Annotated walk-through: a nanobody against a DinB-like domain protein

The target is a DinB-like domain-containing protein from unclassified Geomicrobium; the sequence shown may be one domain of it. The binder is a nanobody, a single antibody domain that meets its target mainly through three loops, CDR1, CDR2 and CDR3. Both chains are numbered sequentially from their first residue.

Target sequence: MQHDAFINDEVTQLCRLNDTTLTAPIAPEKWSIKEIIGHMYYWDGYLCEHVLPYIEESVSLPEFPSHDEFNQKAMEKIQRRSPKEVLQQFLRQRRKLITAFSKHPDSLVFTIREGLEDVPYTIQQLRHDFLEHDEHHLLQIRQFLSDRSVDSPNS

Starting binder sequence: QVQLAETGGGLVQPGGARTLSCAASESISLKNPLGWYRQAPGKPRELVAEIYRGGKTNYGDSLKGRFTISRDNAANTVNLQMNNLAPEDTALYYCNAVRKIMDFERNYWGQGTQVTVSS

The two are predicted to dock like this:
């Protein structure tokens, strides 16, 4: 999909930024680019390892992890990695995710547990959720980089 | 892209009743909560009613008992039954659907349907 290729191209360009820019919080008490891409890397891994391989089984998939707890663990896991290592890990993981999605028709229906209910999803809906999440964070990153360029007296 | 289309607005007499309906272009089973908001001229948008997947509902102040929200996942609709309408209920009524996606919420809004209660 054109949108999927767009994020890989954008993250590739982010790899050209210096480490100071990549580790600066995008706003007070917010994640840096490294941390944003890092949590996306771990969520892509979750889909590749725990969701997409089991989509065509007859049972409901387990509820997704708590977002706050999952993201906190992701931050701990990337803490000592360089920002460029994290960005490169994301690029490789995202290629695996795109391949894993492509193994299923978009119209395929499956269920995921949410509390006491089995909630129906399609492959298309799950993929679209992840694409919307990408766009949300890319807009944040673009705004941060734009503001940093405007605020710099030497640019 | 989720599209929401409201119907059921129009002119109504005081004391009258009206059902607003909101049709979604995609399944609403993943949306939680679903809701109705309204905005009268010169006032901020305010919650009318919302409904969660498990059936829990919340209503705006003084609207409980007069207004009832329901969701029909099979018909892909969310409905608002309004009873005993008064001129102060005149407003543009908006359908809302919330999709929580990892670390943020996506809100989907319809274009609105006008309800006008004659004075």
């Amino acid at each position: 999909m054109q949108h999927d290729a767009f994020i890989n191209d954008e993250v590739t360009q982010l790899c050209r930024l210096n480490d100071t820019t990549l580790t600066a919080p995008i706003a007070p008490e917010k994640w840096s680019i490294k941390e944003i891409i890092g949590h996306m890397y771990y969520w892509d891994g979750y889909l590749c390892e725990h969701v997409l391989p089991y989509i065509e089984e007859s049972v409901s998939l387990p509820e997704f992890p708590s977002h706050d707890e999952f993201n906190q663990k992701a931050m701990e896991k990337i803490q000592r990695r360089s920002p460029k290592e994290v960005l490169q890990q994301f690029l490789r993981q995202r290629r695996k995710l795109i391949t894993a999605f492509s193994k299923h028709p978009d119209s395929l229906v499956f269920t995921i547990r949410e509390g006491l209910e089995d909630v129906p999803y399609t492959i298309q809906q799950l993929r679209h959720d992840f694409l919307e999440h990408d766009e949300h964070h890319l807009l944040q990153i673009r705004q941060f980089l734009s503001d940093r360029s405007v605020d710099s007296p030497n640019s | 892209q989720v599209q929401l289309a409201e119907t059921g607005g129009g002119l109504v007499q005081p004391g009258g009743a009206r059902t607003l309906s909101c049709a979604a272009s995609e399944s609403i089973s993943l949306k939680n909560p679903l809701g109705w908001y309204r905005q009268a001229p010169g006032k901020p948008r305010e919650l009318v009613a919302e409904i969660y997947r498990g059936g829990k509902t919340n209503y705006g102040d003084s609207l409980k008992g007069r207004f009832t929200i329901s969701r029909d996942n099979a018909a892909n609709t969310v409905n608002l039954q309004m009873n005993n309408l008064a001129p102060e209920d005149t407003a543009l009524y908006y359908c809302n659907a919330v999709r929580k996606i990892m670390d943020f919420e996506r809100n989907y809004w319809g274009q609105g349907t006008q309800v006008t209660v004659s004075s």

The structures and effects described here are computed, plausible but not verified by experiment.

The modelled site on the target combined three kinds of surface. One was a cluster of histidines (His39, His67, His133, His136, His137) beside Trp43 and Phe130. Another was acidic: Glu114, Glu117, Asp129 and Glu132. The third was a strand patch of Val119, Pro120 and Tyr121, with Gln125 nearby. In the starting binder, CDR3 did most of the work. Its Asp103 hydrogen-bonded to the target's His39, His133 and His137, Met102 packed against Trp43, Phe130 and His133, and Arg99 and Arg106 formed salt bridges with Asp129 and Glu132. Arg53 in CDR2 paired with Glu114, and Leu30 in CDR1 lay against Tyr121 and Gln125. This binder was the first baseline. Each mutant below was built on the baseline of its moment and compared with it.

1. The first mutant carried two CDR3 substitutions, arginine 99 to tyrosine and phenylalanine 104 to glutamine. It scored below the baseline, which stayed unchanged. Arg99 had paired with the target's Asp129 and hydrogen-bonded to Tyr121, while Phe104 had packed on Glu132, His133 and His136. Neither replacement could be placed reliably in the model. A likely reason is the loss of a positive charge facing an acid, together with an aromatic ring, though the pair cannot be separated.

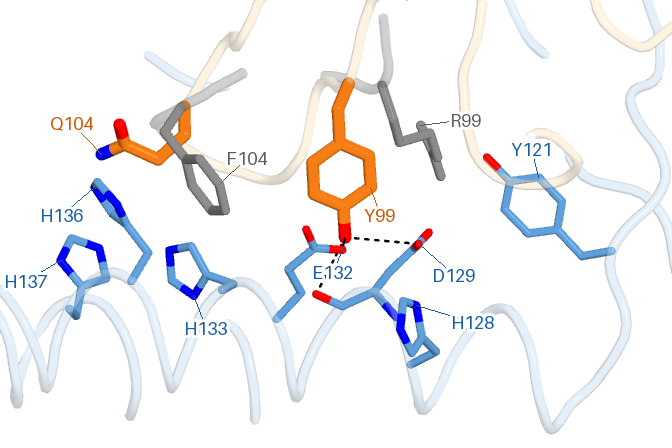
Arginine 99 to tyrosine and phenylalanine 104 to glutamine, with the old side chains gray, the new ones orange and target residues such as Asp129, Glu132 and His133 blue. The close-ups each come from a single predicted structure, whose polar contacts are dashed; the text goes by what most predictions agree on, which may be fewer bonds.

2. Serine 27 to arginine, in CDR1, was the only substitution in this mutant. It was predicted to be tolerated, scoring about level with the baseline, and was not carried forward. Ser27 had made no steady contact with the target; Arg27 lay against the target's Pro120. Proline offers no charge to pair with, which may be why the added arginine brought no predicted gain.

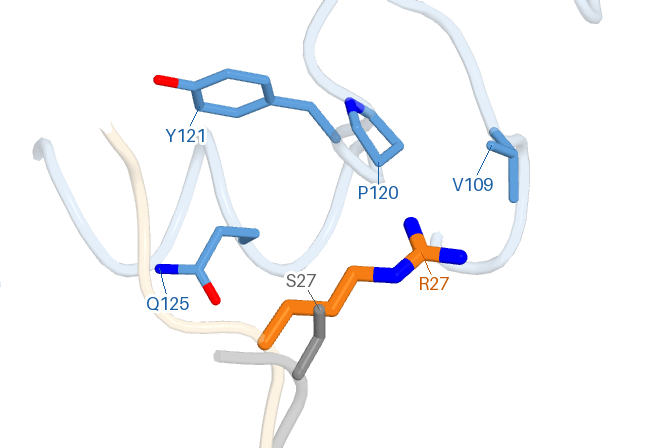
Serine 27 to arginine, drawn with the target's Val109, Pro120, Tyr121 and Gln125.

3. Two arginines became lysines here: arginine 53 to lysine in CDR2 and arginine 106 to lysine in CDR3. Computed binding hardly moved, and the baseline was kept. Lys53 held the salt bridge with the target's Glu114 but lost the packing on Glu117 and Val119. Lys106 kept its salt bridge with Glu132. The preserved positive charge probably accounts for the small effect.

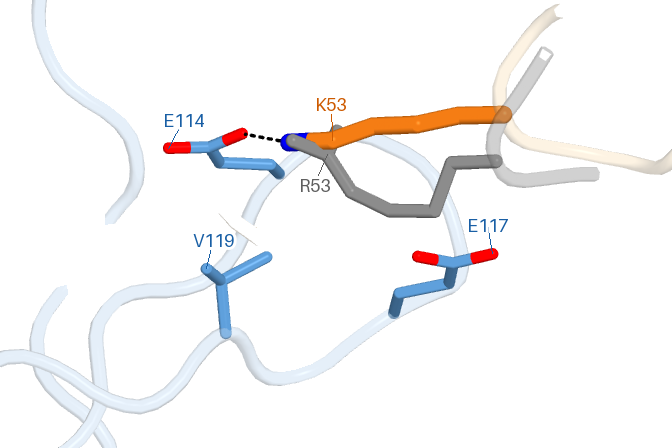
Arginine 53 to lysine, drawn with the target's Glu114, Glu117 and Val119.

4. Neighbouring CDR1 residues changed together, serine 29 to leucine and leucine 30 to arginine. The pair was predicted to improve binding, and both substitutions entered the baseline. Ser29 had made no steady contact, whereas Leu29 packed on the target's Pro120. Position 30 gave up its packing on Tyr121, kept Gln125 and gained a salt bridge with Asp129. Greasy against proline and positive against an acid is a sensible match, but the two contributions were not separated.

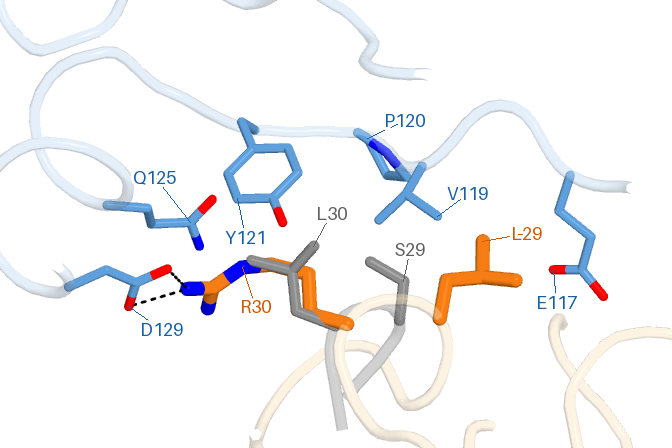
Serine 29 to leucine and leucine 30 to arginine, drawn with the target's Pro120, Tyr121, Gln125 and Asp129 among others.

5. In CDR3, arginine 99 was changed to valine and arginine 106 to lysine. The mutant scored far below the baseline and was set aside. In the new baseline Arg99 bridged both Asp129 and Glu132 of the target, and Arg106 also paired with Glu132. Neither new residue had a dependable position. Lysine 106 had been tolerated in mutant 3, on the earlier baseline, so suspicion falls on valine, which cannot pair with acids.

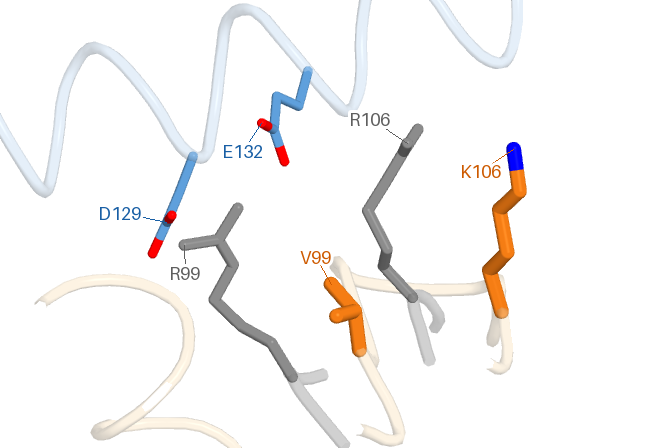
Arginine 99 to valine and arginine 106 to lysine, drawn with the target's Asp129 and Glu132.

6. This mutant joined methionine 102 to proline with arginine 106 to phenylalanine. The combination was predicted to be severely damaging, so the baseline stood. Met102 had packed on the target's Trp43, Phe130 and His133, and its backbone had hydrogen-bonded to His67. The model gave neither replacement a trustworthy position. Proline lacks the backbone hydrogen of other residues and stiffens a loop, a possible cause, but this mutant alone could not say which substitution mattered.

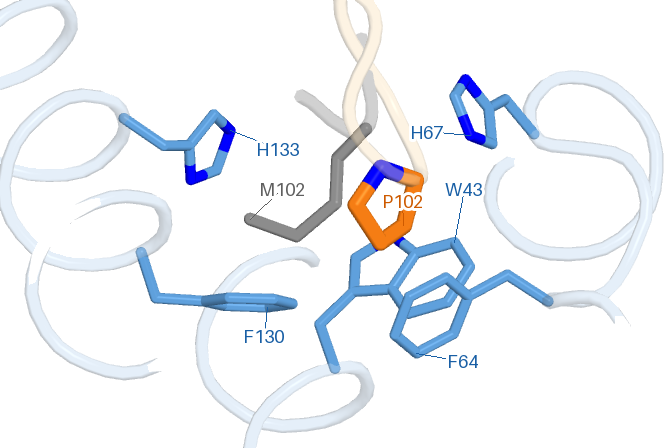
Methionine 102 to proline, drawn with the target's Trp43, Phe64, His67, Phe130 and His133.

7. Three positions changed at once: leucine 29 to valine, arginine 99 to serine and phenylalanine 104 to histidine. Computed binding went down sharply, and none was kept. Leu29 had touched the target's Pro120, Arg99 had bridged Asp129 and Glu132, and Phe104 had covered Glu132, His133 and His136. All three replacements were left without a reliable placement. Serine's lack of charge beside two acids is one plausible contributor, but blame cannot be divided.

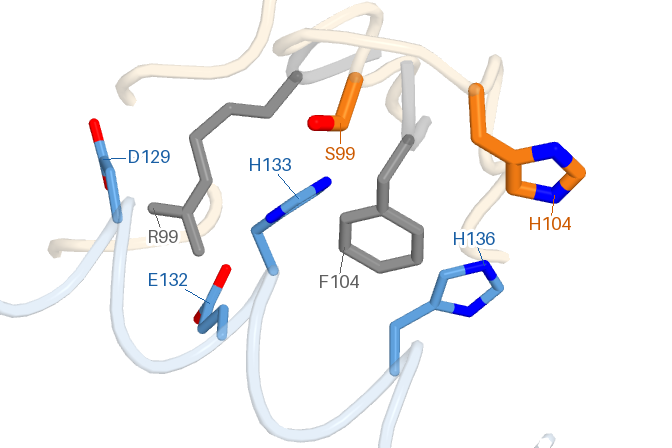
Arginine 99 to serine and phenylalanine 104 to histidine, drawn with the target's Asp129, Glu132, His133 and His136.

8. Here methionine 102 to proline stood by itself. It scored far below the baseline, which did not change. The packing on the target's Trp43, Phe130 and His133 and the backbone hydrogen bond to His67 could no longer be modelled with confidence. With no partner to share the blame, proline 102 was enough to produce a large predicted loss, and it probably explains much of mutant 6 as well.

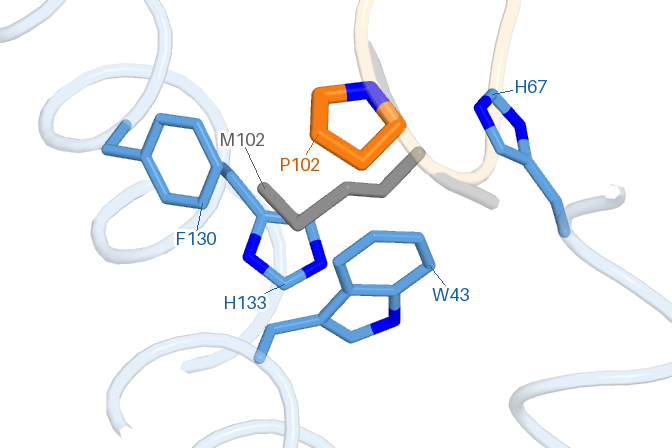
Methionine 102 to proline as a single substitution, drawn with the target's Trp43, His67, Phe130 and His133.

9. Arginine 99 to lysine was paired with methionine 102 to alanine. The result was predicted to impair binding strongly, and the baseline was retained. Lysine keeps the positive charge that Arg99 offered to the target's Asp129 and Glu132, and alanine keeps only a stub of Met102's side chain. Neither was placed dependably. The shortened side chain could have cost packing on Trp43 and Phe130, but the contacts do not show which change did the harm.

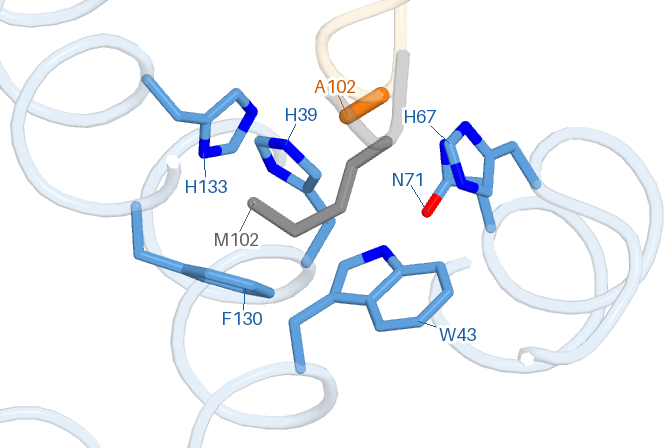
Methionine 102 to alanine, drawn with the target's Trp43, His67, Phe130, His133 and nearby residues.

10. The next mutant held arginine 99 to lysine, methionine 102 to proline and arginine 106 to phenylalanine. It was predicted to be highly damaging, and nothing was carried forward. No replacement had a reliable position against the target's acids or its Trp43 and Phe130 pocket. Proline 102 had been sufficient for a large drop by itself, so this mutant says little about lysine 99 or phenylalanine 106.

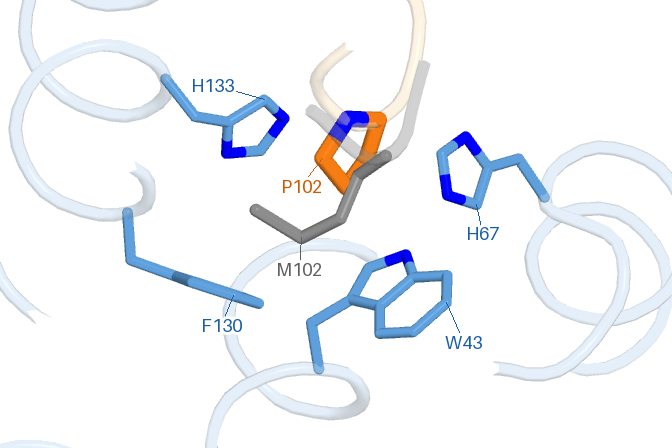
Methionine 102 to proline, from the mutant that also changed positions 99 and 106, drawn with the target's Trp43, His67, Phe130 and His133.

11. Aspartate 103 to tyrosine, phenylalanine 104 to tyrosine and arginine 106 to asparagine were combined. This mutant fell far below the baseline, which was kept. Asp103 had hydrogen-bonded to three target histidines, His39, His133 and His137, and Arg106 had paired with Glu132. The replacements were not confidently positioned. Removing the negative charge from among the histidines may have hurt, but three changes were made together.

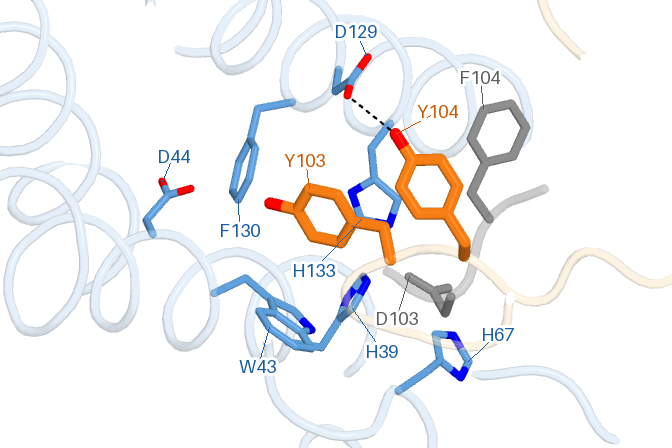
Aspartate 103 to tyrosine and phenylalanine 104 to tyrosine, drawn with the target's His39, Trp43, His67, Asp129, His133 and others.

12. The same three positions changed again, now as aspartate 103 to glutamate, phenylalanine 104 to valine and arginine 106 to phenylalanine. The trio scored above the baseline and became part of it. Glu103 kept the hydrogen bonds to the target's His39, His133 and His137. Val104 still packed on His133 and His136, while Phe106 exchanged a salt bridge with Glu132 for packing on Glu132 and His136. Tyr108 also gained a hydrogen bond to Glu132. Retaining the acid at 103 likely helped; the gain belongs to the set.

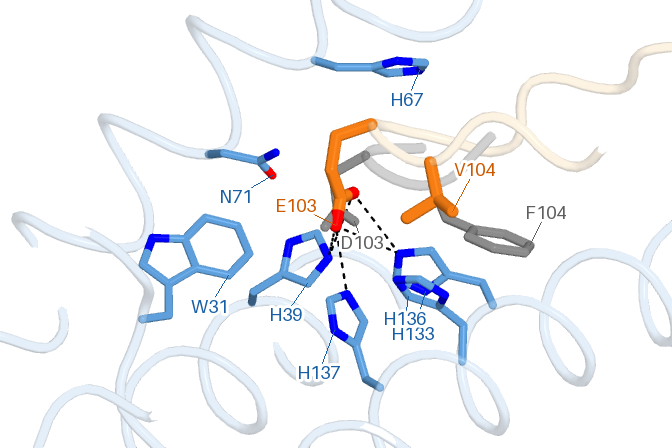
Aspartate 103 to glutamate and phenylalanine 104 to valine, drawn with the target's Trp31, His39, His133, His136, His137 and others.

13. This mutant contained arginine 53 to leucine, glutamate 103 to serine and tyrosine 108 to isoleucine. Its predicted binding was far weaker, and the baseline stayed. Lost from confident view were Arg53's salt bridge with the target's Glu114, Glu103's hydrogen bonds to the histidines and Tyr108's hydrogen bond to Glu132. All three substitutions removed charge or polarity that had been in use, a reasonable but undivided explanation.

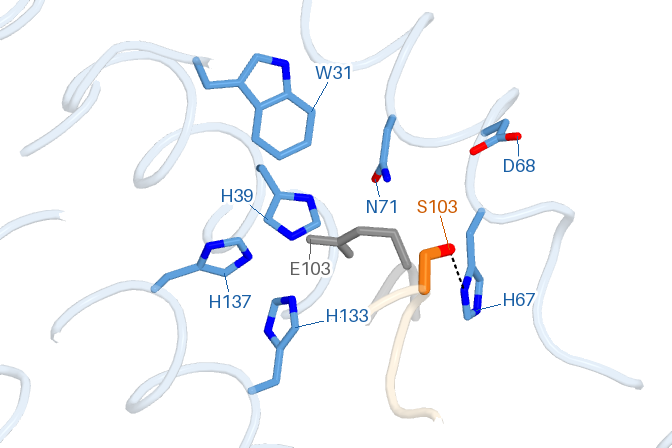
Glutamate 103 to serine, drawn with the target's His39, His133, His137 and nearby residues.

14. Glutamate 103 to glutamine came with tyrosine 108 to arginine. Together they were predicted to be strongly damaging, and neither was adopted. Glutamine is close to glutamate in size but carries no charge, and arginine 108 would place a positive charge where Tyr108 had met the target's Glu132. Neither was reliably placed. The missing negative charge at 103 is a candidate cause, not a proven one.

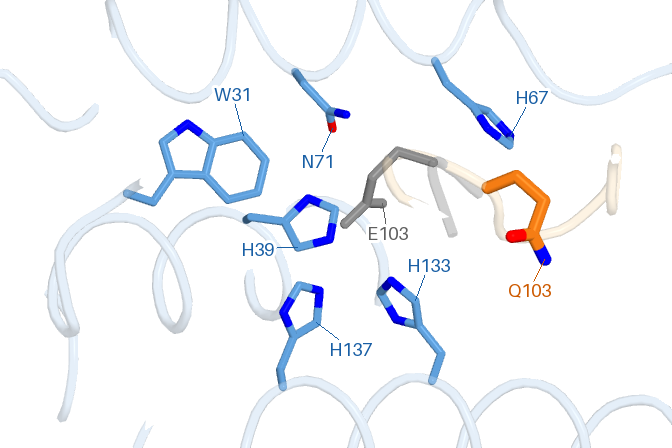
Glutamate 103 to glutamine, drawn with the target's Trp31, His39, His133, His137 and nearby residues.

15. Methionine 102 to alanine returned, this time beside glutamate 103 to aspartate. The mutant scored level with the baseline, which was left as it was. Ala102 lost the target's Phe130 but kept Trp43, His133 and the backbone hydrogen bond to His67. Asp103 still hydrogen-bonded to His39, His133 and His137. The persistence of these contacts, with the acid retained, fits the neutral outcome.

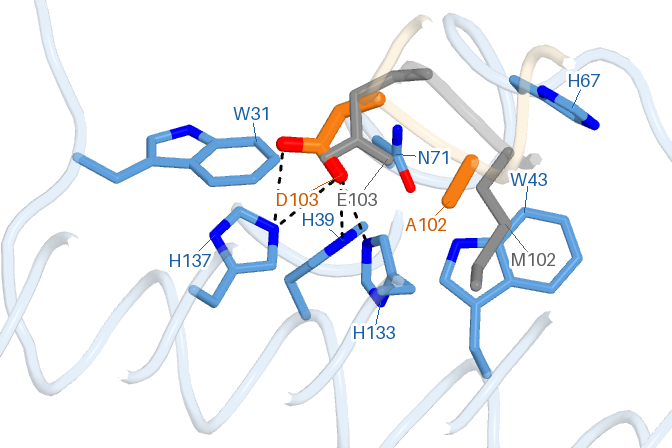
Methionine 102 to alanine and glutamate 103 to aspartate, drawn with the target's Trp31, His39, Trp43, His67, His133 and others.

16. Proline 33 to isoleucine, in CDR1, was a single substitution. It was predicted to be advantageous and joined the baseline. Neither Pro33 nor Ile33 made steady contact with the target, so the contacts do not explain the improvement.

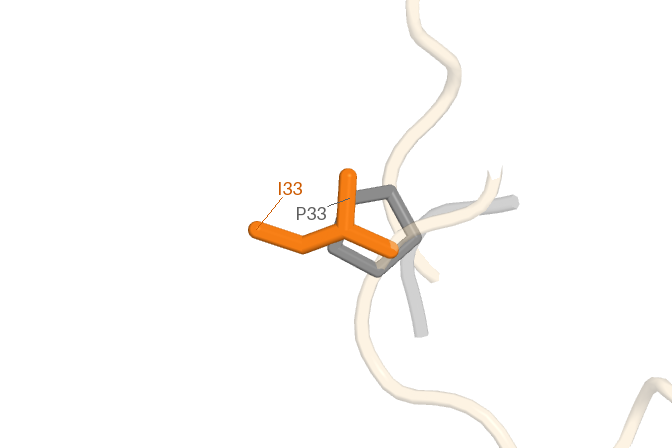
Proline 33 to isoleucine, with no target residue close enough to be drawn.

17. Arginine 30 to leucine was combined with tyrosine 108 to glutamate. Computed binding dropped by a large margin, and the baseline was kept. Leu30 still packed on the target's Val119, Tyr121 and Gln125 but lost Pro120 and the salt bridge with Asp129. Glu108 made no steady contact, where Tyr108 had hydrogen-bonded to Glu132. Losing a positive charge near one acid and adding a negative one near another would both be expected to hurt.

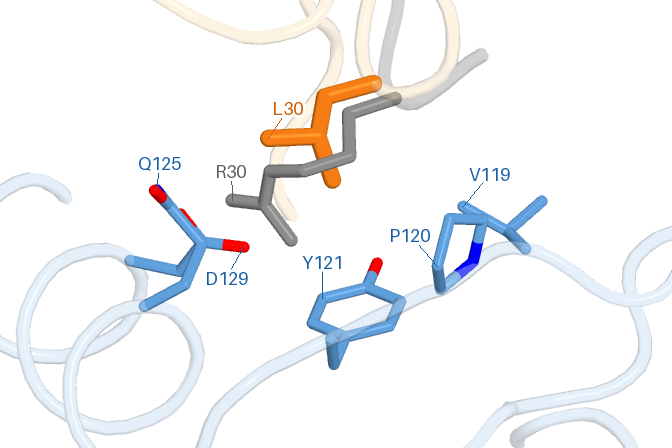
Arginine 30 to leucine, drawn with the target's Val119, Pro120, Tyr121, Gln125 and Asp129.

18. Lysine 31 to phenylalanine in CDR1 and tyrosine 52 to threonine in CDR2 were introduced together. The mutant scored above the baseline, and both substitutions were adopted. None of the old or new side chains touched the target steadily. Elsewhere, the binder's Arg99 exchanged contacts with Glu114 and Tyr121 for a salt bridge with Glu132 and packing on Asp129. Whether that shift caused the gain is unclear.

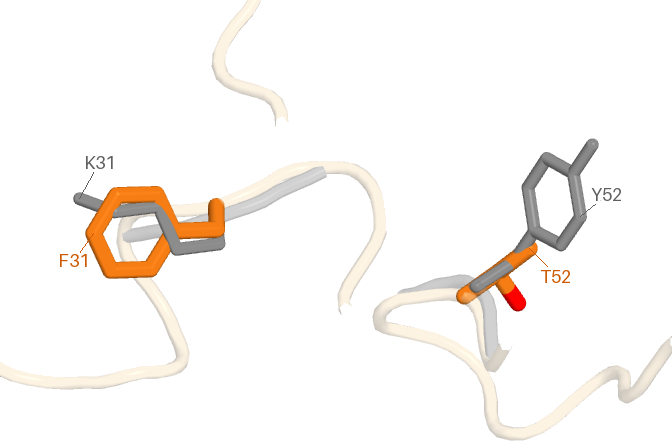
Lysine 31 to phenylalanine and tyrosine 52 to threonine, with no target residue close enough to be drawn.

The last baseline was the best design overall, predicted to bind far better than the starting binder. It combined leucine 29, arginine 30, phenylalanine 31, isoleucine 33, threonine 52, glutamate 103, valine 104 and phenylalanine 106.

Final binder sequence: QVQLAETGGGLVQPGGARTLSCAASESILRFNILGWYRQAPGKPRELVAEITRGGKTNYGDSLKGRFTISRDNAANTVNLQMNNLAPEDTALYYCNAVRKIMEVEFNYWGQGTQVTVSS

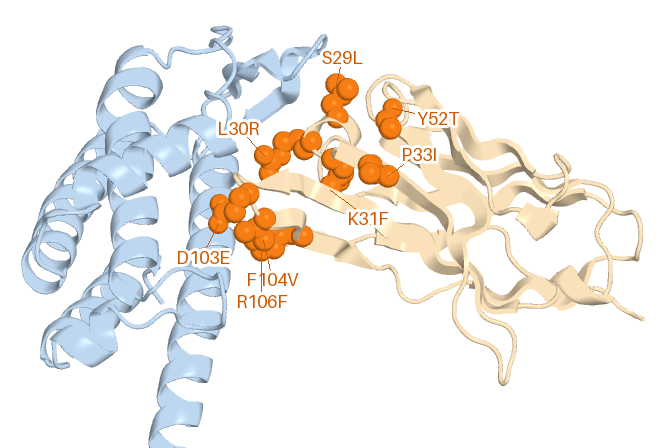
The whole final complex, with the target pale blue, the binder pale orange and the side chains that differ from the start shown as orange spheres.

What this target wants from a binder

The predictions favor an acid at position 103, facing the target's histidines. Aspartate and glutamate both served, while tyrosine, serine and glutamine appeared only in mutants that fell far, always with other changes. At 102 they favor a side chain that packs near Trp43 without disturbing the loop: methionine was kept, alanine was tolerated in one pairing, and proline was damaging even alone.

Against the acidic surface, arginine is the favored choice at 99 and 30. Every replacement of Arg99, even lysine, came in a mutant that scored lower, though never by itself. Position 53 accepted arginine or lysine, consistent with a need for positive charge near Glu114. Position 106 was more flexible: arginine, lysine and phenylalanine all appeared in acceptable settings. Tyrosine is the safer choice at 108, since isoleucine, arginine and glutamate each accompanied a large predicted loss.

Leucine 29 suits the patch around Pro120, and valine 104 worked alongside glutamate 103 and phenylalanine 106. The predictions advise against proline at 102 and against giving up charge at 99 or 103. Finally, positions 31, 33 and 52 deserve attention although they do not touch the target: changes there raised the predicted ranking for reasons the contacts do not reveal.